Scientist: The target is a HAD family acid phosphatase from Bacillales: KNKRKHKYASALDLEETVLDNSPYQGYASRHNKSFPEGWHEWVQAAKAKPVYGAKEFLKYADKKGVDIYYISERDKEKDLKATHKNLKQQGIPEAKKSHILLKGKDDKSKESGRQIVQKDHKLVMLFGDHLLDCT
The starting nanobody, numbered sequentially along its chain, is: QVQLVESGGGLVQPGGSLRLSCAASGSISIFVLLGWYRQAPGEQRESVASMLLYRMTKYADSVKGRFTISRDNAKNTVALQMNSLKPEDTAVYYCHAGRVVDDDLYEYWGQGTQVTVSS

The predicted pose of the binder on its target:
Amino acid sequence: KNKRKHKYASALDLEETVLDNSPYQGYASRHNKSFPEGWHEWVQAAKAKPVYGAKEFLKYADKKGVDIYYISERDKEKDLKATHKNLKQQGIPEAKKSHILLKGKDDKSKESGRQIVQKDHKLVMLFGDHLLDCT
Amino acid sequence: QVQLVESGGGLVQPGGSLRLSCAASGSISIFVLLGWYRQAPGEQRESVASMLLYRMTKYADSVKGRFTISRDNAKNTVALQMNSLKPEDTAVYYCHAGRVVDDDLYEYWGQGTQVTVSS
């Protein structure tokens, strides 16, 4: 538990940083579809695998005391449950719903999620054994 | 054991450009951490540009807008494009790579390449 100063967090994009959506991209290419055709169905399947090395790194960052938030343009109202299931099934750390920041109907961008994290945290990125200020 | 070898350093006039390249003896695709650090004489080594999880980049404030890190998994290289060079960029530049195995972080460093910016 951190003292009553800033708590450090990393706000990571889900798509192609944590979760590998290449099966959707292959499906779309083979069927001459473009985003967002079929995207919701892919998300609901909750079958994305972690990007190579991401799970190991995120577990390391979690052990170093960095709170981890996952940010995405996925639809908050439609996709939170499936996204939470996908992350939990893949063993991604800190994957509770409060750490999964999706786009609600009134949000304009992923920046709303970053701003929510910044209210109680200083944003950083862990590179090697040091933290980089990402504000 | 992975070896990293930098190339592309040299002497350039202020305002000029250089492209550093770092070749890995093994596959670069296994590294979730890639970066460039630099050290000027009498100074501590500092982070210049970093890439986390293949896509997330961070630059030192002194080089933002002038330097760009990129990776090419097919060529097994990581590069640093340096534009609008200043005398203050003079340093030995080091390639850095890292991965986590069994909850331990393993980091690898190149031997360095000299960049000199002088009129």
């Amino acid at each position: 538990k951190n003292k009553r100063k800033h708590k450090y967090a990393s706000a990571l994009d889900l798509e192609e940083t944590v979760l590998d959506n290449s099966p959707y991209q292959g499906y779309a290419s083979r069927h001459n579809k473009s985003f967002p055709e079929g995207w919701h169905e892919w998300v609901q399947a909750a079958k994305a695998k972690p990007v190579y090395g991401a799970k190991e790194f995120l577990k390391y960052a979690d052990k170093k005391g960095v709170d981890i938030y996952y940010i995405s343009e996925r639809d908050k109202e439609k996709d939170l449950k499936a996204t939470h299931k996908n992350l939990k099934q893949q063993g991604i750390p800190e994957a509770k719903k409060s750490h999964i920041l999706l786009k609600g109907k009134d949000d304009k961008s992923k920046e709303s999620g970053r701003q929510i994290v910044q209210k109680d945290h200083k944003l950083v990125m862990l590179f090697g054994d040091h933290l980089l200020d990402c504000t | 054991q992975v070896q990293l070898v930098e190339s592309g350093g040299g002497l350039v006039q202020p305002g000029g450009s250089l492209r550093l390249s770092c070749a890995a003896s093994g596959s670069i695709s296994i590294f979730v951490l890639l970066g460039w650090y630099r050290q000027a004489p009498g100074e501590q080594r500092e982070s210049v540009a970093s890439m986390l999880l293949y896509r997330m980049t961070k630059y030192a404030d002194s080089v933002k807008g002038r330097f760009t890190i990129s990776r090419d998994n097919a060529k097994n290289t990581v590069a640093l494009q340096m534009n609008s060079l200043k005398p203050e960029d003079t340093a030995v530049y080091y390639c850095h790579a890292g991965r986590v195995v069994d909850d331990d972080l393993y980091e690898y460093w190149g031997q360095g390449t000299q960049v000199t910016v002088s009129s």

Colleague: All structures and binding outcomes here are predicted, not measured.

Scientist: Does the nanobody mutation Tyr54Arg, in CDR2, improve, impair or maintain binding?

Colleague: It likely improves it. Tyr54 packs against target Val51 and Tyr52 and hydrogen-bonds to the latter's backbone. Arginine keeps only the Val51 contact, so the contacts don't explain the gain. This variant becomes the template.

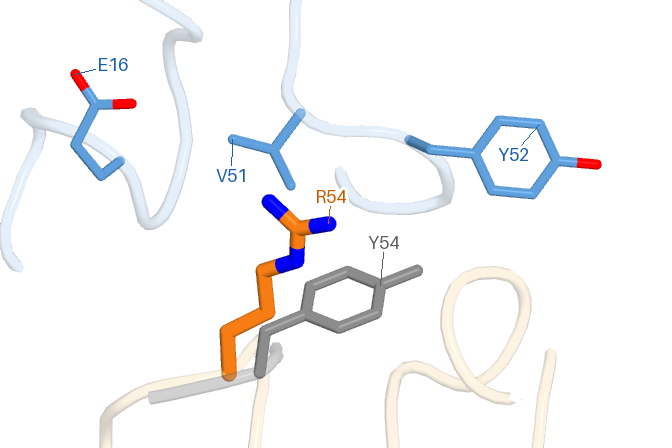
Tyr54Arg near target Glu16, Val51 and Tyr52, with the old side chain gray, the new one orange and target residues blue. These views use one predicted model apiece and draw its polar contacts as dashes; the text counts only contacts that most of the models share.

Scientist: Does Leu53Trp + His96Met retain, exceed or fall short of the template's binding?

Colleague: It's predicted to fall far short, with no reliable pose. Leu53 in CDR2 nestles against target Thr17, Ala54 and Phe57, while His96 in CDR3 touches target Phe127. Tryptophan may be too bulky, but either mutation could be responsible.

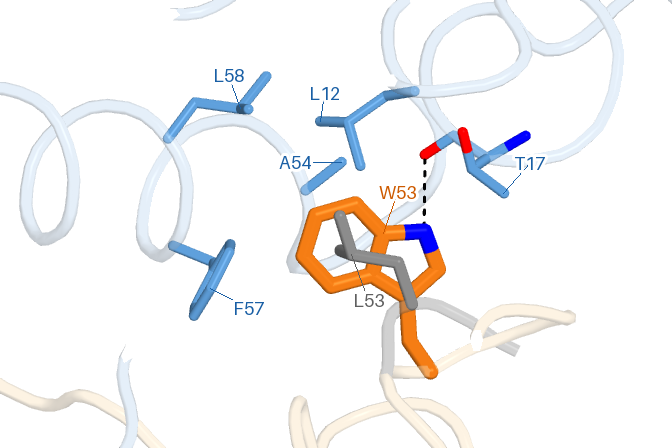
Leu53Trp beside target Thr17, Ala54 and Phe57.

Scientist: What's the verdict on Leu53Val + Val100Leu?

Colleague: Unfavorable: much weaker predicted binding, and again no trustworthy placement. Valine may underfill Leu53's site, or leucine may crowd the spot where CDR3's Val100 meets target Glu56, Phe57 and Tyr60.

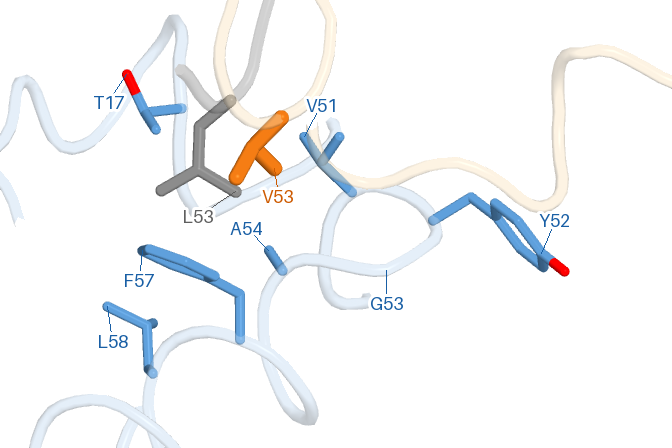
Leu53Val beside target Thr17, Ala54 and Phe57.

Scientist: True or false: Lys58Arg would outperform the template.

Colleague: False, they're predicted to tie. Both side chains at this CDR2 position touch target Leu132 and hydrogen-bond to the backbone of Asp133. Arginine also reaches target Met125, to little apparent effect, so the template stays.

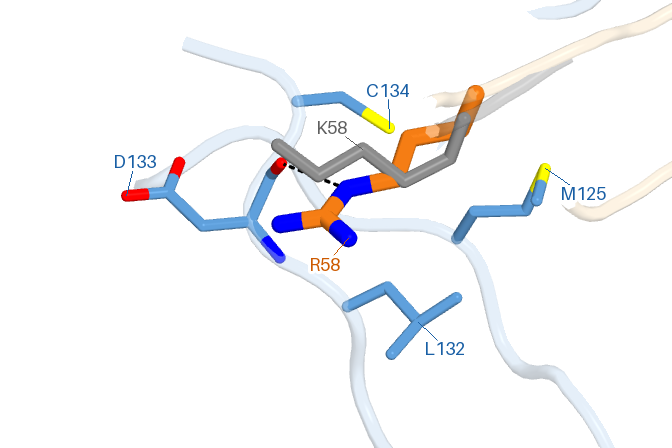
Lys58Arg with target Met125, Leu132 and Asp133.

Scientist: Does Val32Gln + Leu105Trp make the association less stable?

Colleague: Yes, it's predicted to. In CDR1, Gln32 keeps valine's contacts with target Gly53 and Phe57 and adds a hydrogen bond to the Gly53 backbone. In CDR3, Trp105 keeps target Tyr60 and Gly128 and adds Phe57, but nanobody Val100 loses target Glu56. Burying a polar amide or accommodating a large ring may cost more than the additions return.

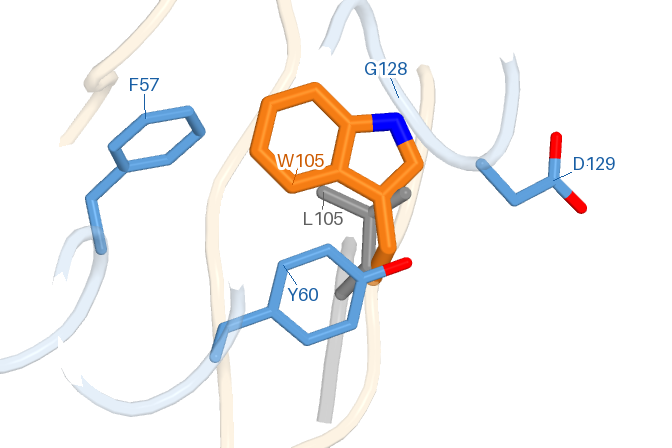
Leu105Trp with target Phe57, Tyr60 and Gly128.

Scientist: How would you estimate the effect of Thr57Gln + Lys58Val?

Colleague: It likely impairs binding. Nanobody position 57 has no lasting target contact either way. Val58 trades target Leu132 and the Asp133 hydrogen bond for Met125 and Cys134, while nanobody Leu33 picks up target Phe57. The lost bond is a plausible cause, though it isn't isolated.

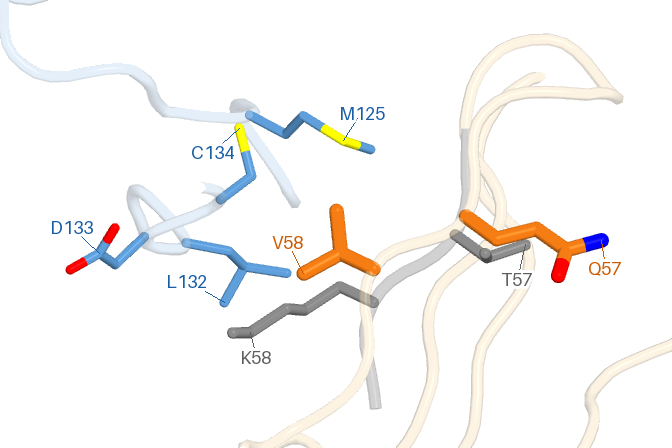
Thr57Gln + Lys58Val near target Met125, Leu132, Asp133 and Cys134.

Scientist: How does Leu53Lys + Lys58Arg measure up to the template?

Colleague: It falls far short in the predictions, with no dependable pose. Lys58Arg alone is neutral, which points to Lys53. It would put a charge in the largely nonpolar site leucine fills.

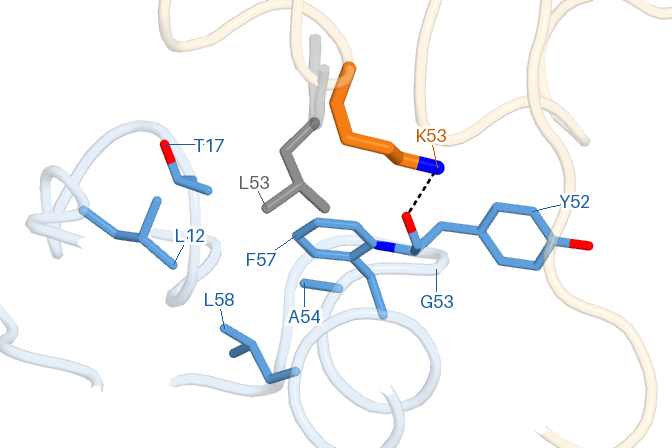
Leu53Lys beside target Thr17, Ala54 and Phe57.

Scientist: And the verdict on Leu33Met + Lys58Arg?

Colleague: Favorable: stronger predicted binding. In CDR1, Leu33 touches only target Phe127, whereas flexible Met33 spans Phe57 and Phe127. Arg58 keeps lysine's contacts and adds target Met125 and Cys134. Nanobody Leu52 also gains target Phe127, and Leu105 gains target Asp129. Since Arg58 alone changes little, methionine probably supplies the benefit, alone or with it. Both enter the template.

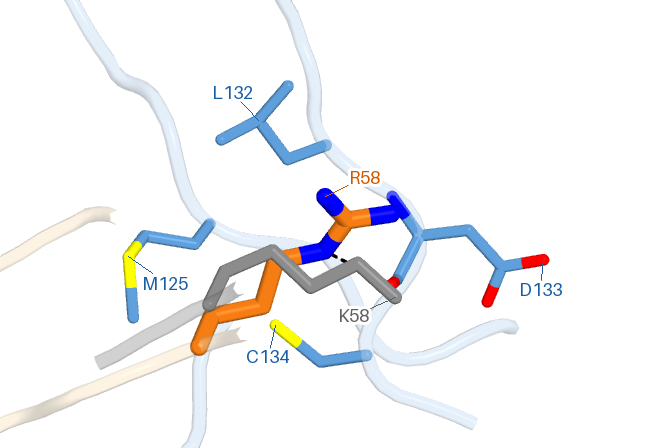
Lys58Arg with target Met125, Leu132, Asp133 and Cys134.

Scientist: True or false: Met56Trp + Val100Ile would beat that template.

Colleague: False, it's expected to underperform. Met56 in CDR2 lies against target Leu12, Thr17 and Met125. Tryptophan keeps only Met125 and adds Cys134, while Ile100 keeps valine's partners. Despite gains elsewhere, nanobody Ile30, Val32 and Arg58 lose target Tyr52, Phe57 and Met125, respectively. The added bulk may unsettle the fit.

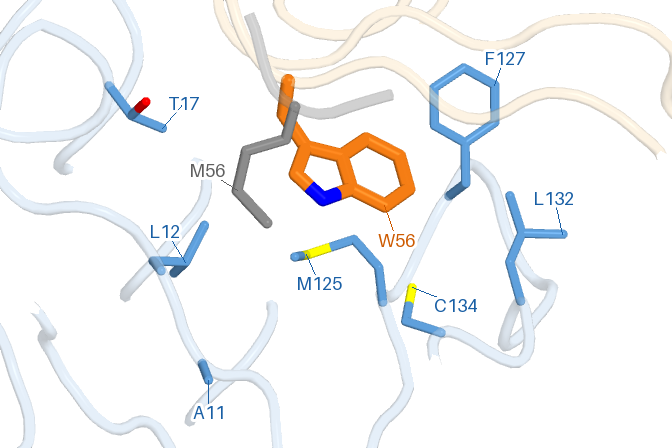
Met56Trp among target Leu12, Thr17, Met125 and Cys134.

Scientist: Does Ser29His + Met56Gln destabilize the association?

Colleague: No, the modelled association becomes more stable. In CDR1, Ser29 only grazes target Tyr52, while histidine rests against it. Gln56 gives up target Thr17 but keeps Leu12 and Met125, and its amide hydrogen-bonds to the backbone of Ala11 and Asp13, which may offset burying a polar group. Nanobody Arg54 also bonds to the target's Tyr52 backbone. Both mutations join the template, with the credit undivided.

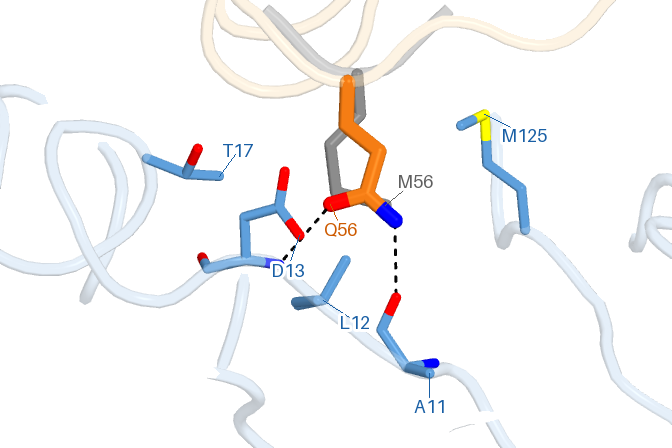
Met56Gln with target Ala11, Leu12, Asp13 and Met125.

Scientist: Would Arg58His improve, impair or maintain binding?

Colleague: It likely maintains it. Histidine loses target Cys134 but preserves Met125, Leu132 and the Asp133 backbone bond, which may matter more than a full positive charge. Nanobody Tyr37, Ser47 and Gln56 also shed contacts without evident cost. The template keeps arginine.

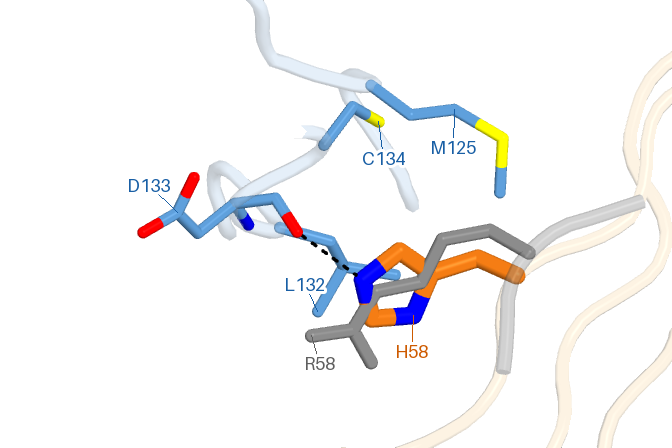
Arg58His with target Met125, Leu132, Asp133 and Cys134.

Scientist: Does His29Ser + Leu105Ile match, exceed or trail the template?

Colleague: It's predicted to trail badly. Ser29 gives up most contact with target Tyr52, and Ile105 keeps target Tyr60 and Gly128 but loses Asp129. Nanobody Arg54 exchanges its Tyr52 backbone bond for salt bridges to target Glu16 and Asp20. Those evidently don't compensate, and neither mutation can be singled out.

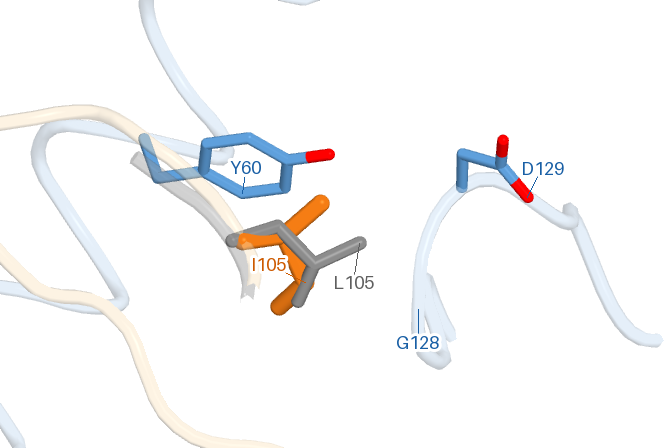
Leu105Ile with target Tyr60, Gly128 and Asp129.

Scientist: What's the call on Leu53Phe?

Colleague: Unfavorable: far weaker predicted binding. Phenylalanine touches the same target Thr17, Ala54 and Phe57, but nanobody Leu52 loses target Phe127, and Arg54 swaps its Tyr52 bond for a salt bridge to target Glu16. The ring probably displaces its neighbors, suggesting that shape matters here as well as hydrophobicity.

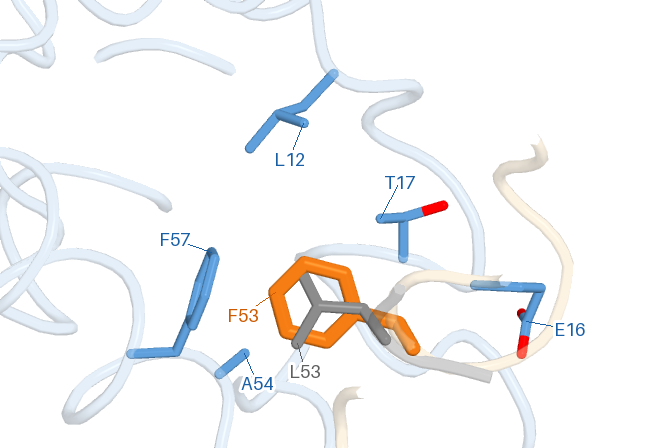
Leu53Phe with target Glu16, Thr17, Ala54 and Phe57.

Scientist: True or false: Met33Ile + Ser50Leu would outperform the template.

Colleague: False, it's predicted to do worse. Ile33 retains target Phe57 but loses Phe127, and CDR2 position 50 leaves Phe127 for Met125. The nanobody shifts, gaining hydrogen bonds through its Ser47 and Arg58, while its Ile30, Tyr37 and Ser47 lose packing. Letting go of target Phe127 seems the likely cost.

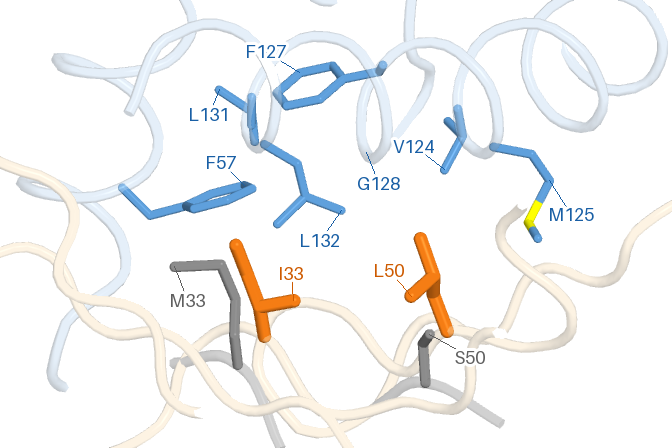
Met33Ile + Ser50Leu near target Phe57, Met125 and Phe127.

Scientist: Does Ile30Leu + Leu52Thr make the association less stable?

Colleague: Yes, much less in the predictions, with no credible pose. In the template, CDR1's Ile30 touches target Tyr52, and CDR2's Leu52 bridges target Phe57, Met125 and Phe127. Small, polar threonine would suit that cluster poorly, though Leu30 may contribute.

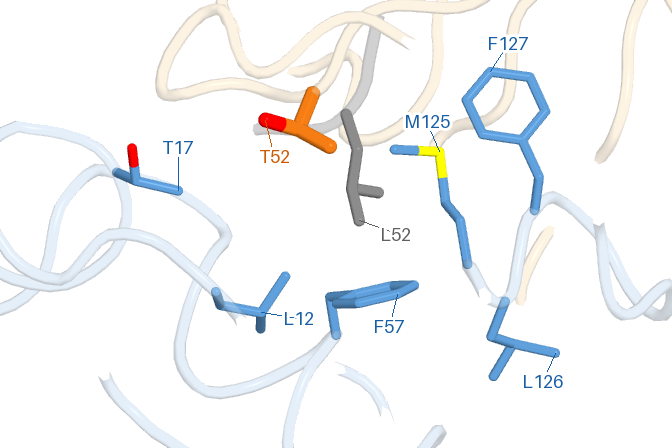
Leu52Thr, laid onto the template's pose, near target Phe57, Met125 and Phe127.

Scientist: Which design is best overall?

Colleague: The one carrying Ser29His + Leu33Met + Tyr54Arg + Met56Gln + Lys58Arg. It's predicted to bind far better than the start, with a confidently modelled interface. Its sequence is: QVQLVESGGGLVQPGGSLRLSCAASGSIHIFVMLGWYRQAPGEQRESVASMLLRRQTRYADSVKGRFTISRDNAKNTVALQMNSLKPEDTAVYYCHAGRVVDDDLYEYWGQGTQVTVSS

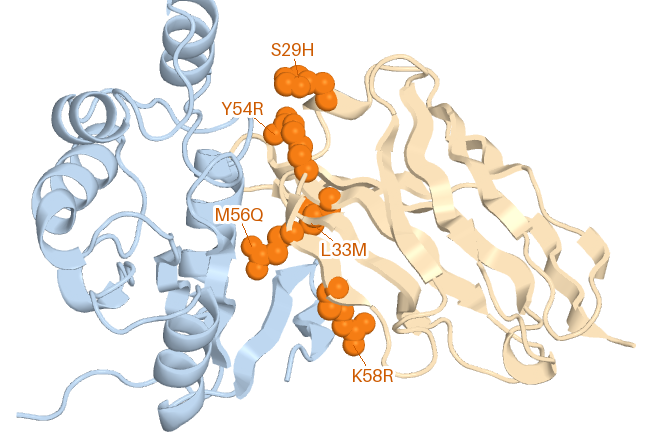
The final complex, with the target pale blue, the nanobody pale orange and side chains that differ from the start as orange spheres.

Scientist: So what does this target want from a binder?

Colleague: The predictions favor a snug hydrophobic center, with nanobody Met33 and Leu52 spanning target Phe57 and Phe127, and Leu53 against target Thr17, Ala54 and Phe57. Around it, they favor hydrogen bonds to the target's backbone: Arg54 to Tyr52, Gln56 to Ala11 and Asp13, and arginine, lysine or histidine at 58 to Asp133. The best design also covers target Tyr52 with His29 and Ile30, and target Tyr60 with Val100 and Leu105.

They argue against replacing nanobody Leu53 with anything larger, smaller or charged, although only phenylalanine appears as a lone mutation. They also disfavor variants that add tryptophan at nanobody position 56 or 105, release target Phe127 from position 33 or 52, or trade Arg54's backbone bond for salt bridges.